Researcher: The target is the bacterial flagellar biosynthesis regulatory protein FlaF: MPANPLDAYQEVEKATLTGRELEASVLMRAAMRLAELRNNWDAPGRESELDDALRYNQRIWTVFQAELLDEENPLPEEIKRNLISLSAFVDRRTFDVMAFPDADKLDILISINKNIAAGLRGEAA

The starting minibinder is: MAEEILEDLKELFERLLDTVPSPDAKAEVKVVAERFMDEFRELARKRAASGSGSLFELTDDFHELFRFAIREIRRLRR

A model of the two together, with the target as the first chain:
């Protein structure tokens, strides 16, 4: 029988606990900034804050993507592939929102960040 | 990855051009968009030459260049 995936996952969790909480915290902060824009789309300063919030979120996901592509990253390969695909979607949606701003387009970005943050903290999605 | 991003950016610029009603303004936006696409391709070429060590910086450069491009195009449309 191949190596127990649960044991491998638990070792990754132990080694990255501080990093996981930091990643979850910044993902949630990015989600909250986007949610505030989503809920106050016509407020003054929306254009500038949208640019800033999208850049903040993009930089988080770029670091996340680099960590997922690191060969020494101990996450299971299937999980890495799925998260890399998700990061590509986040990039595509970010460019689209920059070009064609629309409050509804933020909903999926907010949801993605919240779900990944919950997973990093060990919560059910 | 770079090729998929470049195709996505090209499609976005084409959609932006479709929103410009004046033929004179559309011609100006098209010139600007093509110049930015050349800069994106040059960045991708430099990434390929320098290897994987610059992935984060290249991705960040793509997003910053695109932000600047969108702001310039919006100025032309106004």
């Amino acid at each position: 029988m191949p190596a127990n995936p649960l044991d491998a996952y638990q070792e990754v969790e132990k080694a990255t606990l501080t990093g996981r909480e930091l990643e979850a915290s910044v993902l949630m902060r990015a989600a909250m900034r986007l949610a505030e824009l989503r809920n106050n789309w016509d407020a003054p300063g929306r254009e500038s804050e949208l640019d800033d919030a999208l850049r903040y979120n993009q930089r988080i996901w770029t670091v996340f993507q680099a960590e997922l592509l690191d060969e020494e990253n101990p996450l299971p390969e299937e999980i890495k592939r799925n998260l890399i695909s998700l990061s590509a979607f986040v990039d595509r949606r970010t460019f689209d929102v920059m070009a064609f701003p629309d409050a509804d387009k933020l909903d999926i970005l907010i949801s993605i960040n919240k779900n990944i943050a919950a997973g990093l903290r060990g919560e059910a999605a | 990855m770079a090729e998929e991003i470049l195709e996505d950016l090209k499609e976005l610029f084409e959609r932006l051009l479709d929103t410009v009603p004046s033929p004179d303004a559309k011609a100006e936006v098209k010139v600007v968009a093509e110049r930015f696409m050349d800069e994106f391709r040059e960045l991708a070429r430099k990434r390929a030459a320098s290897g994987s060590g610059s992935l984060f910086e290249l991705t960040d450069d793509f997003h910053e260049l695109f932000r600047f491009a969108i702001r310039e195009i919006r100025r032309l449309r106004r």

Modeller: All structures and binding outcomes here are computed rather than measured.

Researcher: Binder F66, in helix 3, rests against target F95, M98 and A99. Would the F66→N candidate outcompete the starting design?

Modeller: No, plausibly it would lose by a wide margin, and no reliable bound structure emerges. A small polar amide probably cannot cover that hydrophobic patch.

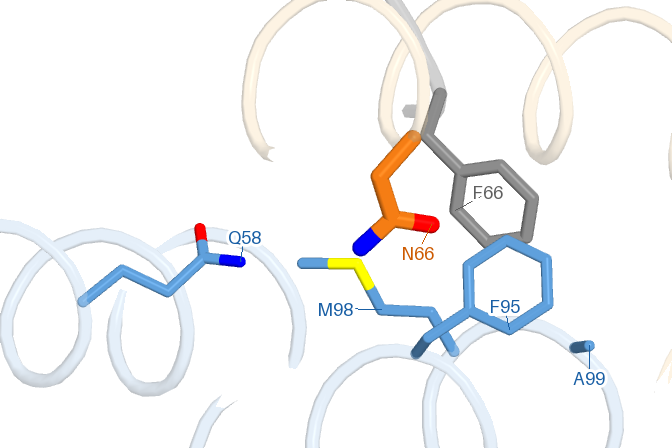
F66→N, with the old side chain gray, the new one orange, and target Q58, F95, M98 and A99 blue. Dashes in these pictures mark polar contacts in a single prediction; the discussion ignores those that don't recur across predictions.

Researcher: E64, in binder helix 3, forms a salt bridge with target R55. After E64→F, how well does it bind?

Modeller: Probably about as well as before. The ring lies against R55, perhaps making up for the lost charge pair. The substitution is not kept.

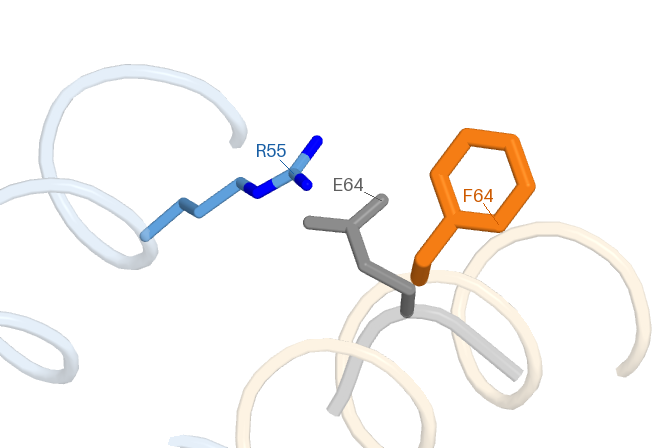
E64→F beside target R55.

Researcher: I'm worried F66→R, at the binder's contact with target F95, M98 and A99, might wreck binding. Should I be?

Modeller: Yes, binding is predicted to worsen, with no dependable placement. Arginine has length, but its charge probably suits this nonpolar surface poorly.

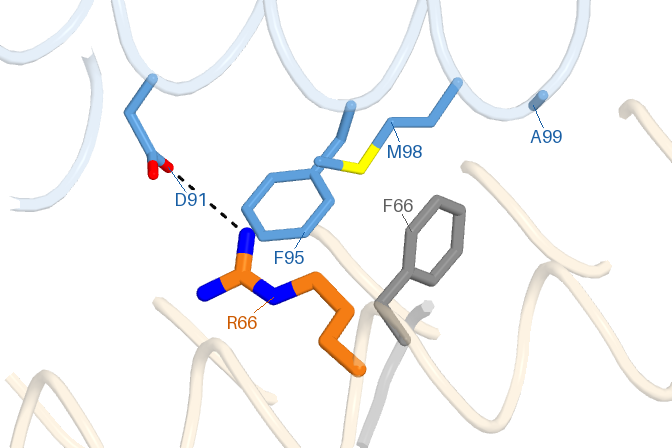
F66→R near target D91, F95, M98 and A99.

Researcher: In binder helix 1, L12 touches target F95, D96 and F100. In helix 3, F56 meets target T62 and V63, R71 grazes target D51, and R74 bonds to target E47 and the M98 backbone. Would L12→M + F56→H + R71→D + R74→K strengthen the grip?

Modeller: No, the predicted grip weakens, and the new contacts are uncertain. Histidine may be too polar at 56, but no substitution can be blamed individually.

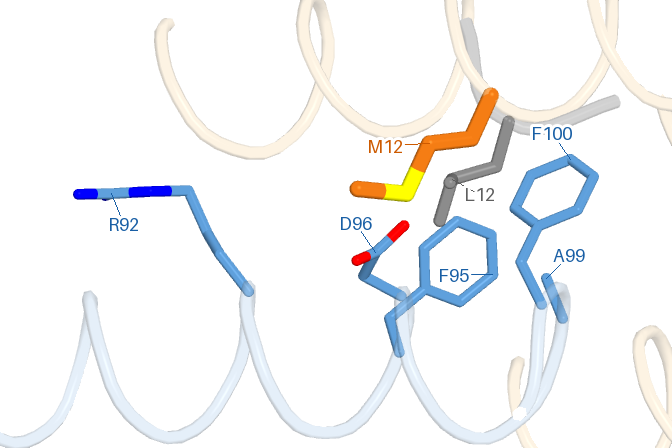
L12→M near target F95, D96 and F100.

Researcher: H63, in binder helix 3, sits against target Q58, T94 and F95. True or false: H63→N strengthens binding.

Modeller: False; predicted binding gets much weaker, without a settled arrangement. Asparagine can still hydrogen bond, so the missing ring's bulk is probably what matters.

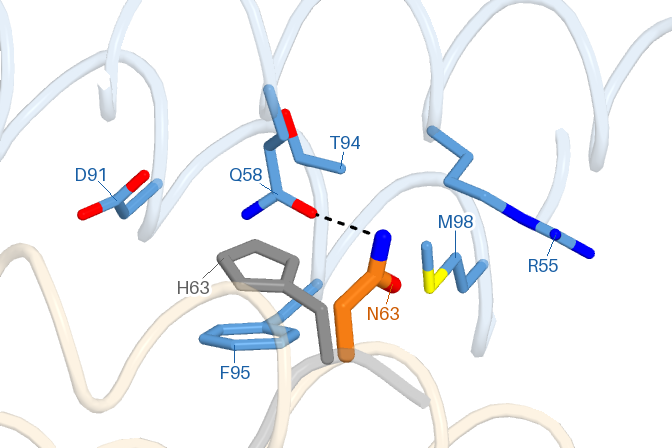
H63→N among target Q58, T94 and F95.

Researcher: Binder R15, in helix 1, pairs with target D96 and touches F100, close to K105. Binder R67, in helix 3, touches target D51, close to R55. Would R15→Y + E64→W + F66→Y + R67→K, which also alters the contacts with target R55 and the F95 patch, outcompete the running best?

Modeller: No, plausibly it would lose heavily, and its placement is unclear. Removing two salt bridges and bringing a hydroxyl to the hydrophobic patch could both contribute.

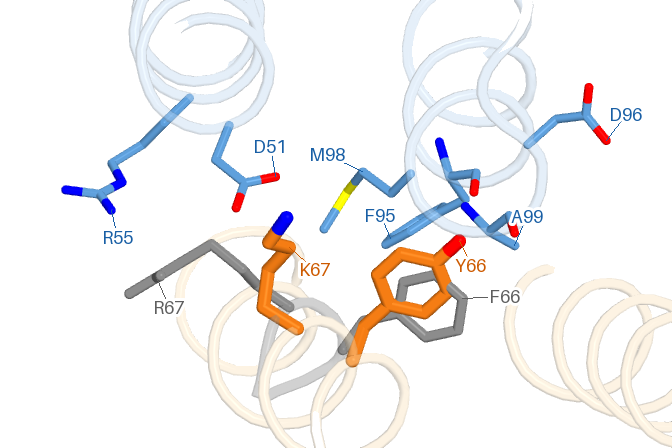
F66→Y + R67→K overlaid on the earlier pose, near target D51, R55, F95 and M98.

Researcher: Binder L55, in helix 3, brushes target L69, while the binder's terminal R78 has no steady partner. Binder L12 meets target F95, D96 and F100, and binder R74 holds target E47 and M98. After L12→W + L55→I + R74→K + R78→H, how well does it bind?

Modeller: Probably far less well, with no trustworthy complex to inspect. Tryptophan may crowd the leucine's site, though the effects are entangled.

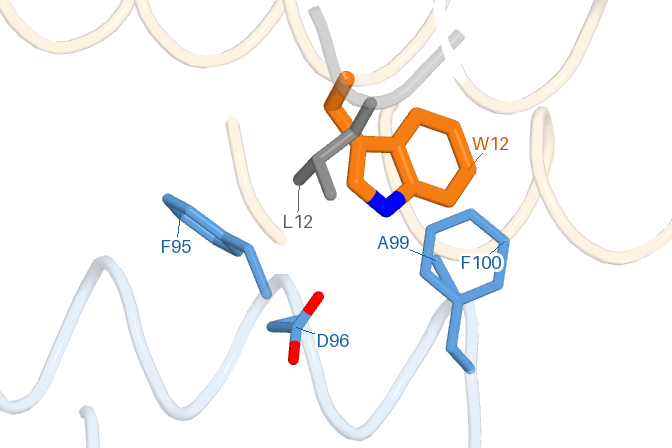
L12→W beside target F95, D96, A99 and F100.

Researcher: I'm worried H63→Y might spoil the binder's fit against target Q58, T94 and F95. Should I be?

Modeller: No, it seems to leave predicted binding alone. Tyrosine touches the same residues, and binder D8 gains a salt bridge with target R92. This supports a need for a ring at 63, but the starting design remains the running best.

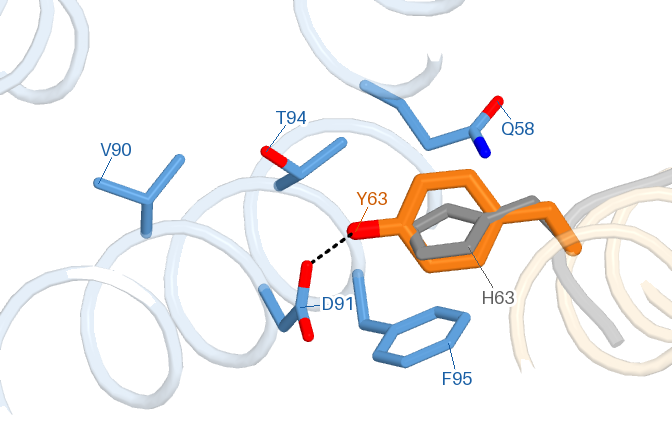
H63→Y among target Q58, T94 and F95.

Researcher: Would L12→S, where the binder meets target F95, D96 and F100, strengthen the grip?

Modeller: No, it is expected to weaken it, leaving the docking uncertain. Serine is probably too short and polar to span the two target rings.

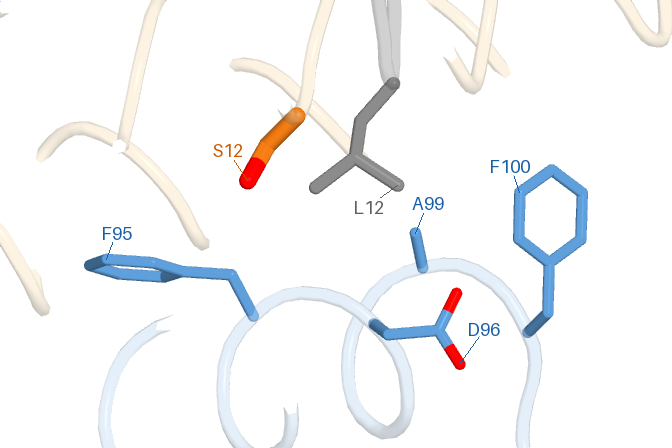
L12→S near target F95, D96, A99 and F100.

Researcher: Binder R67 touches target D51, near the positive R55. True or false: R67→K alone strengthens binding.

Modeller: True, predicted binding improves. Lysine forms a salt bridge with target D51, though R55 stays close. Binder L55 now touches target A66, and binder T59 hydrogen bonds to target T62. Binder H63 trades packing against target Q58 for a hydrogen bond to D51. The shorter side chain may position its charge better. K67 is carried forward.

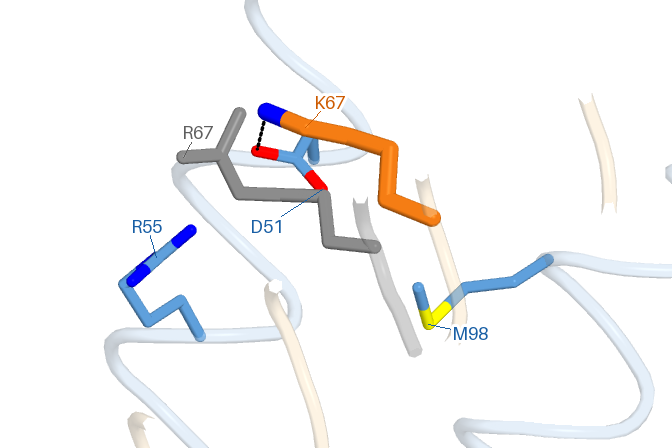
R67→K beside target D51, R55 and M98.

Researcher: Binder E4, in helix 1, and F62, in helix 3, skim target A88 and F95 respectively. Binder R15 pairs with target D96, and binder I70 touches target A99. Would E4→W + R15→M + F62→V + I70→R outcompete the running best?

Modeller: No, plausibly it would lose badly, with no clear binding mode. A charge against A99, a lost salt bridge or looser packing within the binder could each be responsible.

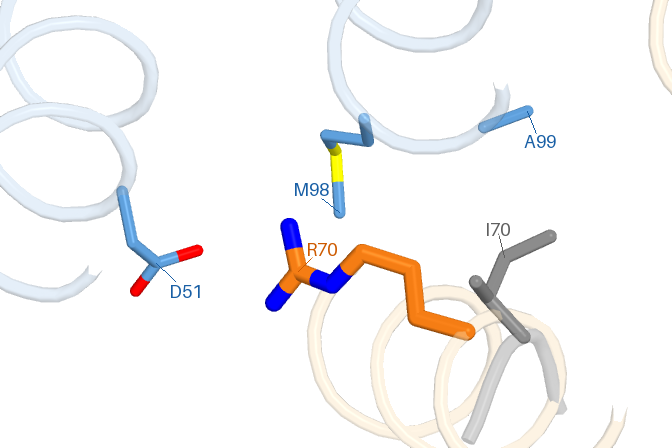
I70→R overlaid on the earlier pose, near target D51, M98 and A99.

Researcher: Binder E4, D8 and L12 run along target A88, R92 and the F95 patch, while binder D60, in helix 3, pairs with target R59. After E4→V + D8→Q + L12→Y + D60→E, how well does it bind?

Modeller: Probably much less well, and its contacts cannot be assigned. Tyrosine might fit poorly at 12, or glutamate might misplace the charge at 60; neither is isolated.

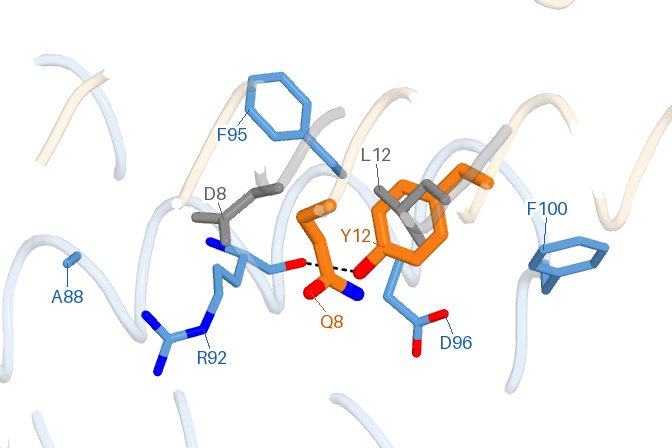
L12→Y + D8→Q near target R92, F95, D96 and F100.

Researcher: L9, in binder helix 1, leans on target F95. Should I worry that L9→M might wreck binding?

Modeller: Yes, binding is predicted to worsen. Methionine still meets F95, and binder R74 gains contact with target P101, while binder L55 leaves target A66. These contacts don't clearly explain the loss.

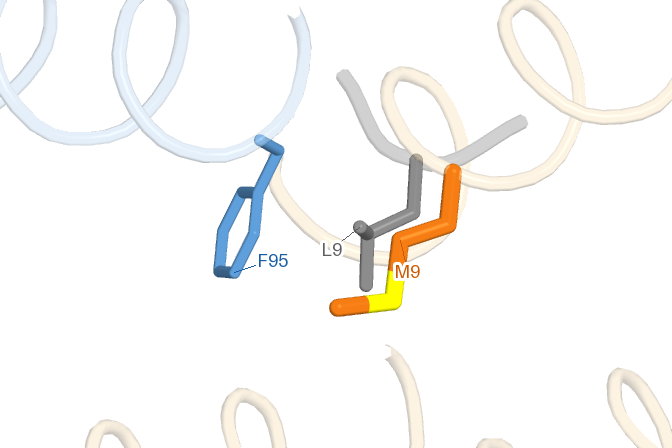
L9→M beside target F95.

Researcher: Binder F56 now lies against target R59 and V63. Would F56→L strengthen the grip?

Modeller: Yes, it strengthens modelled binding. Leucine retains both contacts and adds target T62, suggesting that a compact, branched side chain fits this helical surface better than a flat ring. L56 joins the running best.

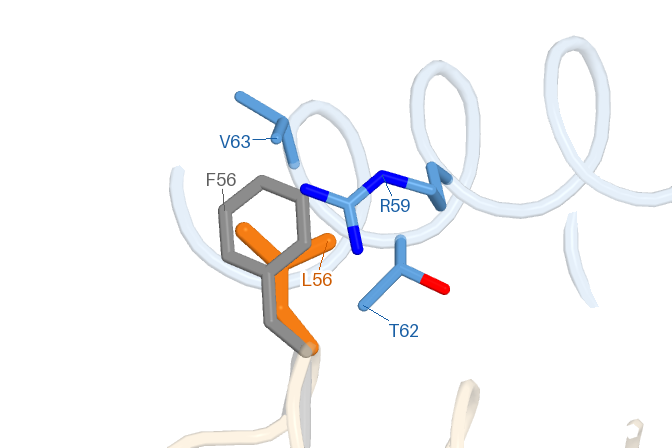
F56→L against target R59, T62 and V63.

Researcher: Binder E64 lies along target R55 and pairs with it, but is also near the target's negative D51. True or false: E64→D strengthens binding.

Modeller: True, computed binding improves, although binder L16 loses contact with target A99. Aspartate keeps the R55 bridge without the close approach to D51, so it probably preserves attraction while easing repulsion. D64 is kept.

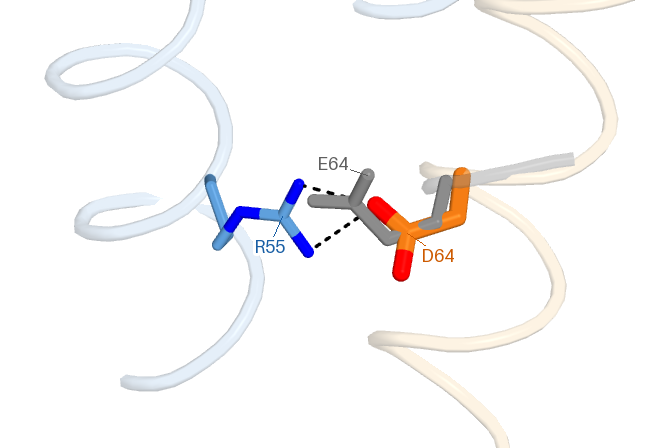
E64→D beside target R55.

Researcher: Binder R15 and D64 pair with target D96 and R55 respectively. Binder I70 touches target A99, and binder R71 has no lasting contact. Would R15→W + D64→H + I70→V + R71→K outcompete the running best?

Modeller: No, plausibly it would fall far behind, with no convincing bound arrangement. Giving up both bridges while shortening the side chain at 70 may cost too much.

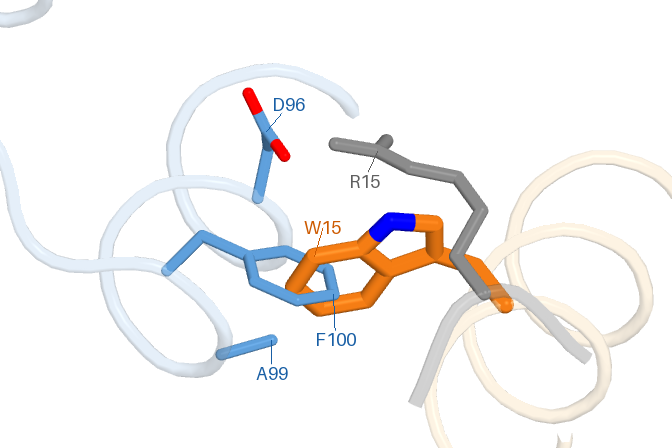
R15→W overlaid on the earlier pose, near target D96, A99 and F100.

Researcher: Binder R15 sits by target D96, F100 and K105, and binder L55 touches target A66. Binder T59 meets target Q58 and hydrogen bonds to T62. Binder H63 hydrogen bonds to target D51 and Q58, also touching L54, R55 and M98. After R15→Q + L55→I + T59→M + H63→F, how well does it bind?

Modeller: Probably better than before, and all four are kept. Q15 retains target F100, losing both the D96 bridge and the like charge near K105. I55 shifts to target T62, and M59 spans target Q58, T62 and F95. F63 nestles among target D51, L54, R55, T94 and M98. Binder K67 also no longer sits close to target R55. Broader nonpolar packing and less repulsion may outweigh the lost polar bonds, but no single substitution can take the credit.

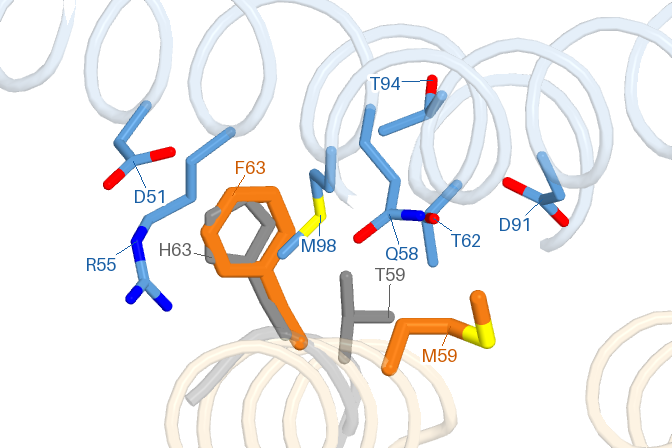
H63→F + T59→M among target D51, R55, Q58, T62, T94 and M98.

Researcher: Binder D8 touches target R92, binder I55 meets target T62, and binder F63 fills the site around target L54 and M98. D38, in binder helix 2, has no regular target contact. I'm worried D8→Y + D38→A + I55→E + F63→W might wreck binding. Should I be?

Modeller: Yes, binding is predicted to worsen. Y8 reaches target R92 and D96, A38 remains uninvolved, and W63 keeps the same neighbours, but E55 only skims target T62, Q65 and A66. Binder M59 and K67 lose their packing against target Q58 and D51 respectively. Glutamate may pack poorly, or tryptophan may displace nearby side chains. The candidate is dropped.

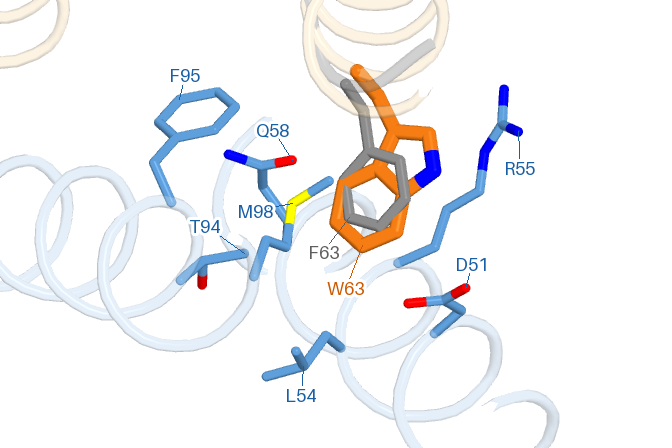
F63→W among target D51, L54, R55, T94 and M98.

Researcher: Which design is best overall?

Modeller: The one with R15→Q + L55→I + F56→L + T59→M + H63→F + E64→D + R67→K, predicted to bind far better than the start: MAEEILEDLKELFEQLLDTVPSPDAKAEVKVVAERFMDEFRELARKRAASGSGSILELMDDFFDLFKFAIREIRRLRR

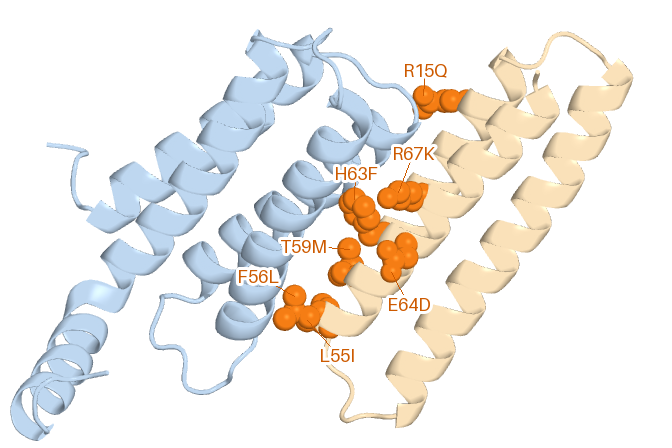
The whole final complex, with the target pale blue, the binder pale orange and side chains that differ from the start as orange spheres.

Researcher: What does this target want from a binder?

Modeller: The predictions favor hydrophobic cover for target F95, M98, A99 and F100, supplied by binder L9, L12, L16, F66 and I70. They favor a ring at binder 63 and leucine at 56. Binder I55, M59 and F63 extend the packing, though they and Q15 are supported only as a group.

Around that surface, charge placement appears to matter: binder D60 and D64 face target R59 and R55, and binder K67 pairs with target D51, with the shorter charged side chains preferred at 64 and 67. Binder R74 hydrogen bonds to the target backbone at M98 and A99.

The predictions argue against small polar residues at binder 12, 63 and 66, arginine at 66 and methionine at 9. Large aromatics at 12 or 15 and replacements at 70 are suspect, but only from combined substitutions, which can hide a useful change such as R67→K.